# An antibody Fv against a cyclophilin TM1367-like domain

The site on this cyclophilin TM1367-like domain-containing protein, from a Rhodospirillaceae bacterium, posed a problem of mixed chemistry. Aromatic and aliphatic side chains lay among acidic and basic ones, so a binder had to cover greasy surface while accommodating the charges around it. All structures and binding effects here were computed, and experiments might show otherwise.

Target sequence: MSVVVISIDEVIIRVQTLDTRTAMSIMAACPIESTAIKWGEEIYFSTLVLVPREEDSKSIVERGEVAYWPEGKAIAIGFGPTPISREGEIRLASPCNIWGHALDDVGALGAGENGDRVVVQLMTLEHGM

Starting Fv: VH: EVQLVQSGAEVKKPGESLRISCKGSGYIFTNYIVEWVRQMPGKGLEWMGDIDLFDSVINYSPSFQGHVTISADKSISTAYLQWSSLKASDTAMYYCARGHPALRSVMDYWGQGTLVTVSS VL: DIVMTQTPLSLPVTPGEPASISCKSSQSLLSEDGDFNLVTWYLQKPGQSPQLLIYWDEFRESGVPDRFSGSGSGTDFTLKISRVEAEDVGVYYCQNVLEAPYTFGQGTKLEIK

Backbone model:
Amino acid sequence: MSVVVISIDEVIIRVQTLDTRTAMSIMAACPIESTAIKWGEEIYFSTLVLVPREEDSKSIVERGEVAYWPEGKAIAIGFGPTPISREGEIRLASPCNIWGHALDDVGALGAGENGDRVVVQLMTLEHGM
Amino acid sequence: EVQLVQSGAEVKKPGESLRISCKGSGYIFTNYIVEWVRQMPGKGLEWMGDIDLFDSVINYSPSFQGHVTISADKSISTAYLQWSSLKASDTAMYYCARGHPALRSVMDYWGQGTLVTVSS
Amino acid sequence: DIVMTQTPLSLPVTPGEPASISCKSSQSLLSEDGDFNLVTWYLQKPGQSPQLLIYWDEFRESGVPDRFSGSGSGTDFTLKISRVEAEDVGVYYCQNVLEAPYTFGQGTKLEIK
């Protein structure tokens, strides 16, 4: 398991990766640069990562789960209701692969806006204690 | 604000070529889809096809496959609809619209339309 | 191709009264997970471009008045206007957004009588 850092403008979310093909593909593609799309209480951004849908993919996620949307080739982080949510659920547009868990409060992404600069990178030992 | 601004009206003769444009502004153009819709005089809306501006993947309605070409120039935030040889039956209003990738080509913002008239 | 059939094609209404527009698809528009009907509604006011009203059967686009609502099941969808206003005049279209080609209904022209 590794830590991936997602920076969306000034907001930083550290992600502890799962041991999945999606997580490994994302780590191999780092650094990733992109621009954010805000969609209700979700931020997503396109990548060049291509991974097929995994069998345990889901569209209703738990707070702190970090997803990959195969059809959009996008990393997605839901932190509250989206335009298609019912009863306050965190619902993504379609089933997504969960590839990591946030180590930071994803509610901070509420400050994110459309077009914010995104950088995804592996955490380096130079920031370690 | 999100805007889609289309090129001006065209009057053409059968057999002539034409390219019309749709320029997006107020959003990150390459994060979205551009949809093309035809409306023949006095008729309803017809989906023609679209282009995903992130990966340049193009989908055509079977009714328009081989008759029109959809393309884009990402550097100037512009999508195009093009005919190599116009027919009188191409006389119509042509709309572009922004497709939201999360919502399966739901069109949230529309251009003003480009009227194309093809007559001898 | 999915065929979308609207009724009525013409709908004269008195201001302040309700209106209802039907749209039927030739096959189910349920999403793969079974959670949503993938039908969308637009209004084209006279001389204007279409505008989005309702997406995925039940969700109202931002800025659309709450007198507009959508509902449906599988292949049968309804757009309702609880109290028609003069500004609601125009042609209403339903659209399949399940799969390409993303076909439209023929339109329903709403007019004040």

Numbering is sequential along each chain, and binder residues are marked heavy or light. At the start, CDR-H3 rested on target W39, CDR-H2 covered target S46, T47 and L48, and the light chain met the target loop bearing I84, R86 and R91. Each variant was made from, and compared with, the best design so far, the incumbent.

## CDR-H3 and CDR-L2

The heavy A102→I variant, in CDR-H3, was predicted to associate far more readily than the starting design, and became the incumbent. Alanine had touched only target W39, whereas isoleucine spanned W39 and Y44, probably covering more of that aromatic surface. The surroundings shifted too: heavy P101 reached target Y44, light W56 reached target A93, and light E32 came near the like charge of target E71. Heavy H100 left target W39, and light Y55 lost its hydrogen bond to the backbone of target P83.

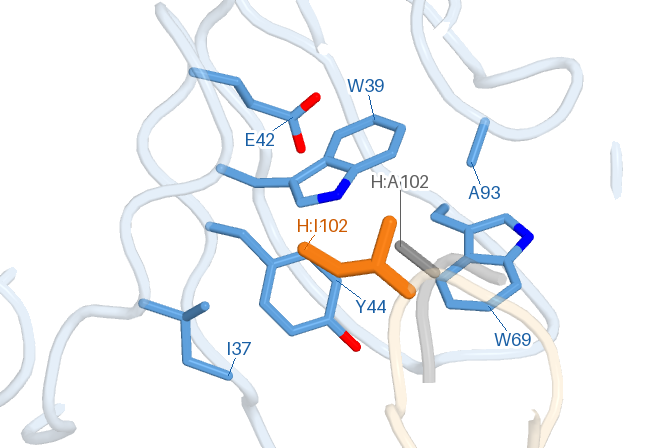
Heavy A102→I, with the old side chain in gray, the new one in orange, and target residues including W39 and Y44 in blue. Only one of the repeated predictions is pictured each time, with dashes for its possible hydrogen bonds; the description keeps to bonds found in a majority of the models.

When light E58→N was introduced into CDR-L2, binding was predicted to weaken, so the glutamate stayed. It had formed a salt bridge with target R86, while the shorter, neutral asparagine found no lasting partner. Losing that charge pairing was the likely cost.

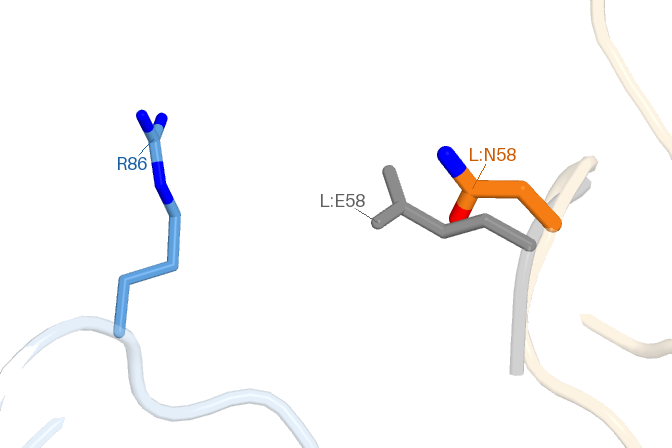
Light E58→N beside target R86.

For heavy I102→M, the computed verdict was destabilizing for binding, and isoleucine was kept. Methionine retained target W39 and Y44 and extended to E42, W69 and A93, so touching more residues was not enough. A compact, branched side chain may have suited this spot better than a long one that must give up flexibility to bind.

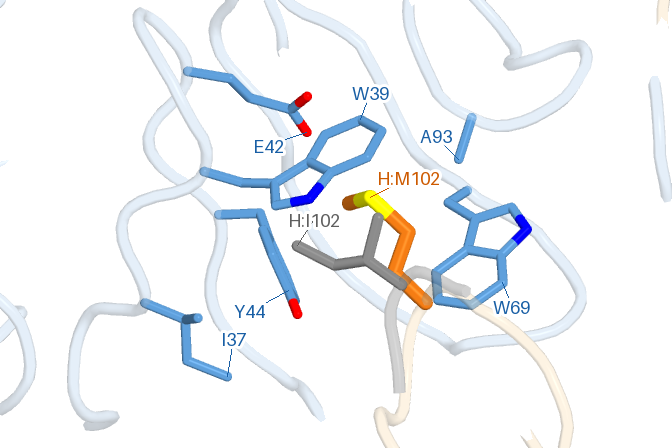
Heavy I102→M among target W39, E42, Y44, W69 and A93.

## CDR-H2 and CDR-H1

The heavy F54→L variant, in CDR-H2, was expected to associate far less readily than the incumbent and was dropped. Phenylalanine had lain across target S46, T47 and L48, but leucine only grazed S46 and G72. Elsewhere, CDR-H3 gained some packing and light E32 moved away from target E71, while light D33 lost a hydrogen bond to target S59. The broad, flat ring apparently seated the Fv in a way that leucine could not.

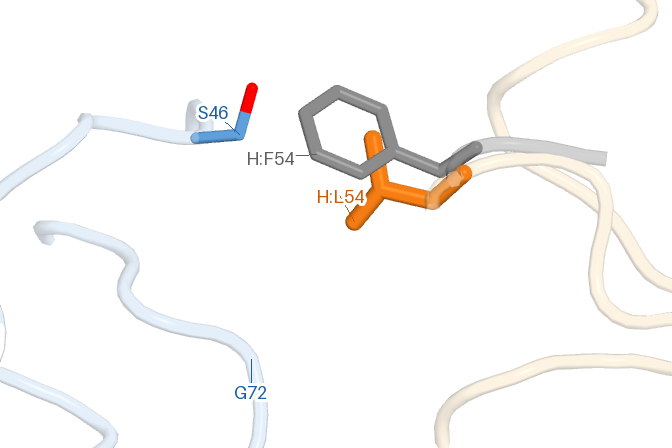
Heavy F54→L near target S46 and G72, with the earlier binder laid onto the variant's pose.

With heavy Y32→F in CDR-H1, modelled binding weakened greatly, and the incumbent stood. Tyrosine had only brushed target I37, and phenylalanine made no persistent contact. Heavy P101 came off target Y44, while heavy I102 picked up target W69 and A93. The hydroxyl may have helped to organize the neighbouring loops, but the direct contacts did not explain so large an effect.

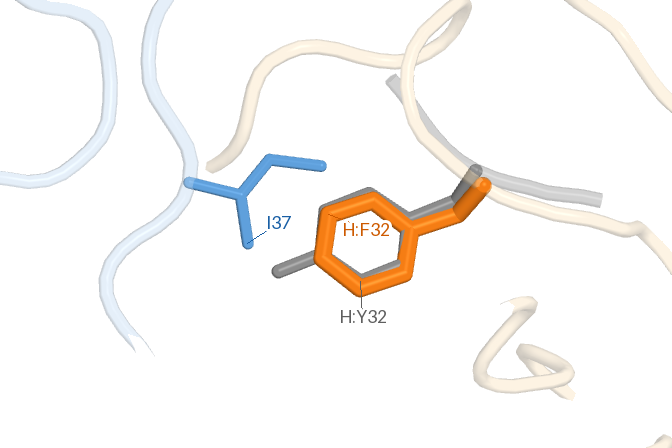
Heavy Y32→F beside target I37.

## The light-chain face

Light F36→W in CDR-L1 and light F59→L in CDR-L2 came together, and the computed verdict was strongly destabilizing for binding. Neither was kept. In the incumbent, both phenylalanines had leaned on target I84, with light F36 also against target R91. The variant could not be placed reliably on the target, so its contacts were unknown. Extra bulk at one position or a missing ring at the other could have been responsible.

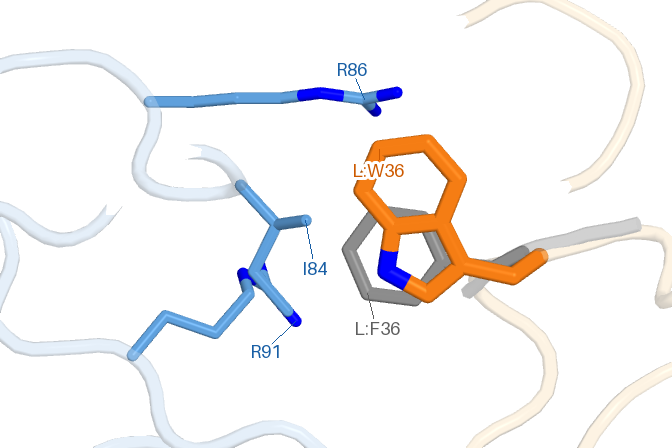
Light F36→W with target I84, R86 and R91.

A variant combining light F36→W with the framework mutation light Y55→R was predicted to associate far less readily than the incumbent, and was discarded. Light Y55 had made only glancing contact with target P83 and I84, and again the new binding geometry was uncertain. The shared tryptophan was a natural suspect, but it was never tested alone, and arginine might also have been unwelcome near a basic target loop.

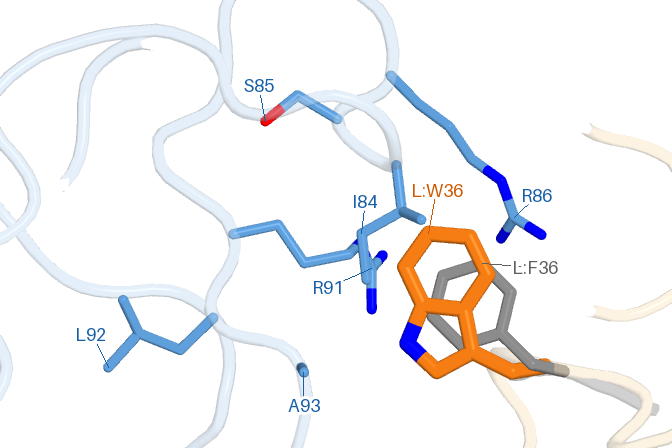
Light F36→W near target I84, R86 and R91, with the variant laid onto the earlier design's pose.

Once light E32→L was introduced into CDR-L1, binding was predicted to improve, and this variant became the incumbent. Glutamate had sat close to target E71, acid against acid. Leucine instead settled against target R53 and P95. The gain plausibly came both from relieving repulsion and from adding nonpolar contact, since a proline ring and the methylenes of an arginine each offer hydrocarbon surface.

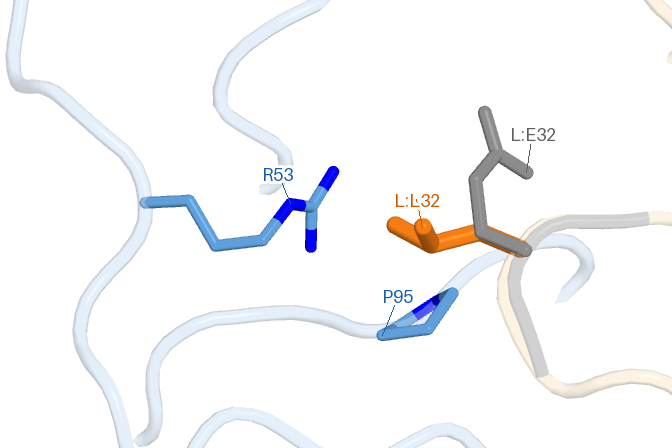
Light E32→L with target R53 and P95.

## The aromatic patch and the basic loop

For heavy I102→D, the prediction was a large destabilization of binding, and isoleucine remained. Aspartate still touched target W39 and Y44, reached A93 and even hydrogen-bonded to Y44, but it brought a negative charge close to target E42. That repulsion, together with the cost of stripping water from a carboxylate, probably outweighed the hydrogen bond.

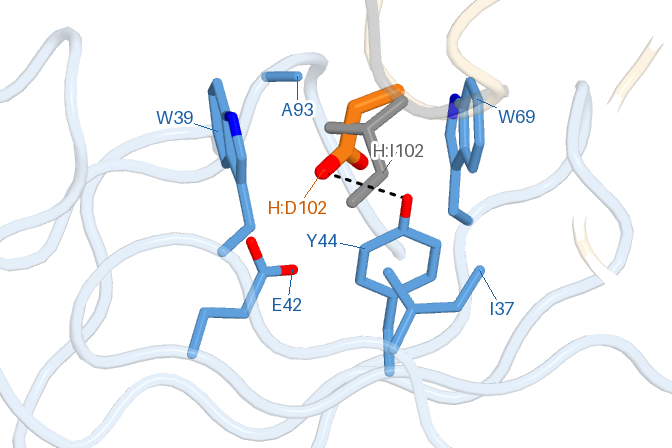
Heavy I102→D among target W39, E42, Y44 and A93.

The light Y55→K variant was modelled as associating far less readily than the incumbent and was set aside. Tyrosine had skimmed target P83 and I84, whereas lysine held no stable contact, and light L32 lost its hold on target R53. Those changes hardly accounted for the size of the effect. The framework ring may have supported nearby loops, or a positive charge may have been disfavored near the target's arginines. Either reading would also fit the earlier variant containing light Y55→R.

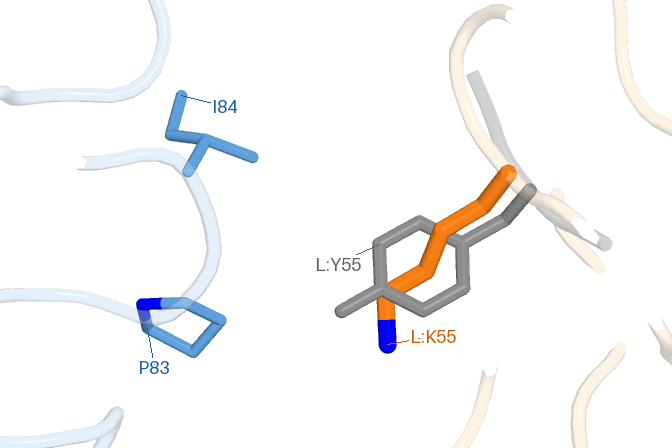
Light Y55→K beside target P83 and I84.

With light F36→Y, binding was expected to stay about the same, and phenylalanine was retained. Both rings lay against target I84, R86 and R91, and tyrosine added hydrogen bonds to R91 and the backbone of I84. Such bonds replace ones to water, which may be why they brought no clear benefit.

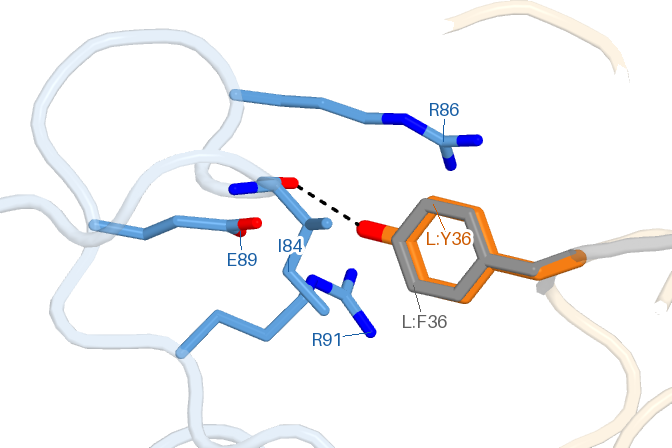
Light F36→Y among target I84, R86, E89 and R91.

## CDR-H1 and CDR-H3 along the target's strands

Heavy I28→V in CDR-H1 came with heavy S105→G in CDR-H3, and the computed verdict was stabilizing for binding. Both were carried into the new incumbent. Isoleucine had rested on target G115, whereas valine lay against target T35. Neither serine nor glycine at heavy 105 steadily touched the target, but heavy P101 gained a backbone hydrogen bond to target Y44. Glycine may have let CDR-H3 adjust its conformation, although the credit could not be assigned to either mutation.

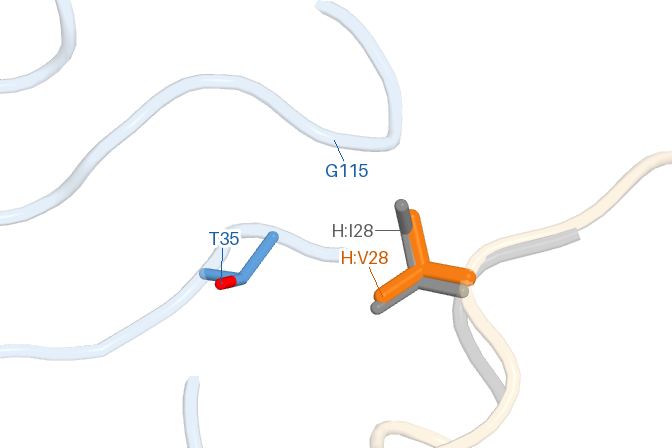
Heavy I28→V with target T35 and G115.

The heavy L103→I variant, in CDR-H3, was predicted to associate about as readily as the incumbent, so leucine stayed. Both isomers sat against target W39, suggesting that this contact was fairly indifferent to where the side chain branched.

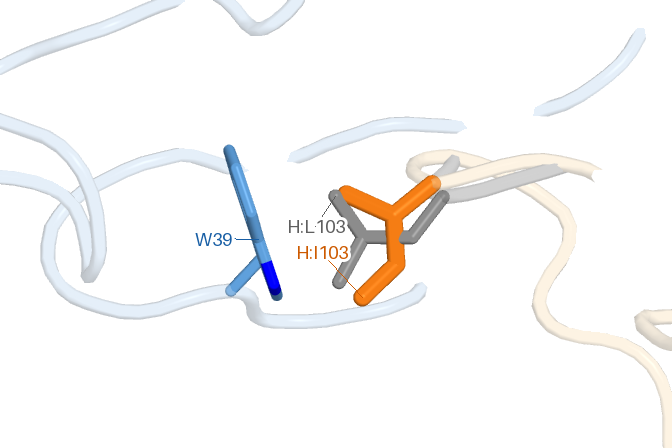
Heavy L103→I beside target W39.

When heavy I102→Y was introduced, predicted binding weakened sharply, and the mutation was not kept. Beyond target W39 and Y44, tyrosine reached E42, W69 and A93, hydrogen-bonding to E42 and the A93 backbone. Light E58 regained its salt bridge to target R86, which had lapsed in the incumbent, while heavy P101 traded its backbone hydrogen bond to target Y44 for simple packing. As with methionine, wider contact did not help, and the bulky ring may have displaced the loop.

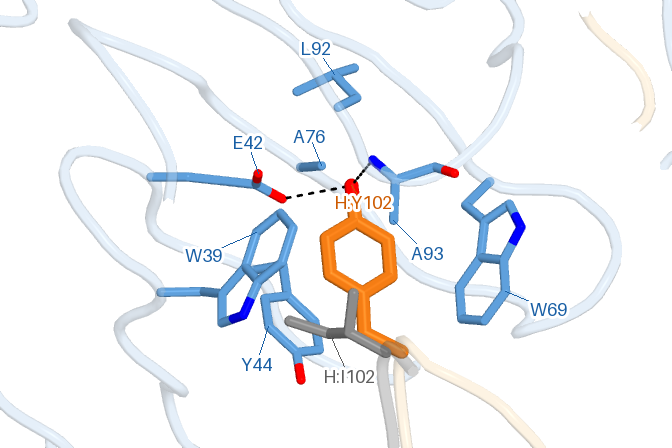
Heavy I102→Y among target W39, E42, Y44, W69 and A93.

## The whole interface

The best design carried heavy I28→V, A102→I and S105→G, together with light E32→L. It was predicted to bind far better than the start, with a confidently modelled interface.

Final Fv: VH: EVQLVQSGAEVKKPGESLRISCKGSGYVFTNYIVEWVRQMPGKGLEWMGDIDLFDSVINYSPSFQGHVTISADKSISTAYLQWSSLKASDTAMYYCARGHPILRGVMDYWGQGTLVTVSS VL: DIVMTQTPLSLPVTPGEPASISCKSSQSLLSLDGDFNLVTWYLQKPGQSPQLLIYWDEFRESGVPDRFSGSGSGTDFTLKISRVEAEDVGVYYCQNVLEAPYTFGQGTKLEIK

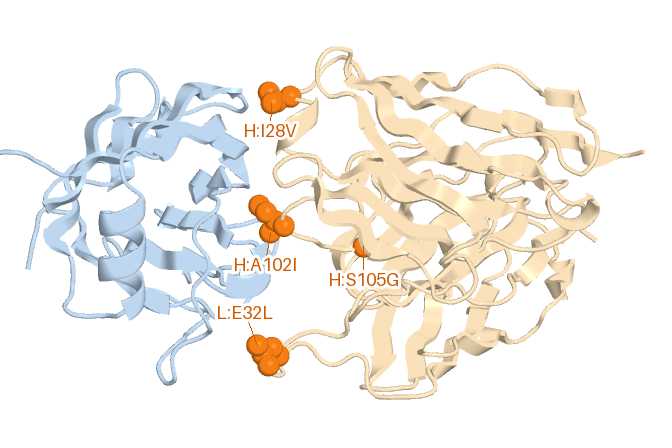
The final complex, with the target in pale blue, the binder in pale orange, and side chains that differ from the start as orange spheres.

At target W39 and Y44, the predictions favored a medium-sized, branched hydrophobe: isoleucine at heavy 102 outperformed smaller, longer, acidic and aromatic alternatives, while heavy 103 accepted leucine or isoleucine. They also favored phenylalanine at heavy 54 over target S46 to L48, a nonpolar light 32 against target R53 and P95, and phenylalanine or tyrosine at light 36 against target I84, R86 and R91. Valine at heavy 28 and glycine at heavy 105 were supported only as a pair.

Acidic residues appeared to belong opposite the target's bases. Glutamate was preferred at light 58 near target R86, and the final model paired heavy D55 with target K73 and light D33 and D35 with target R91, though those aspartates were never varied. The predictions argued against placing acids near target E42 or E71, and against replacing heavy Y32 or light Y55 merely because they made little contact. Extra contacts or hydrogen bonds did not by themselves improve predicted binding.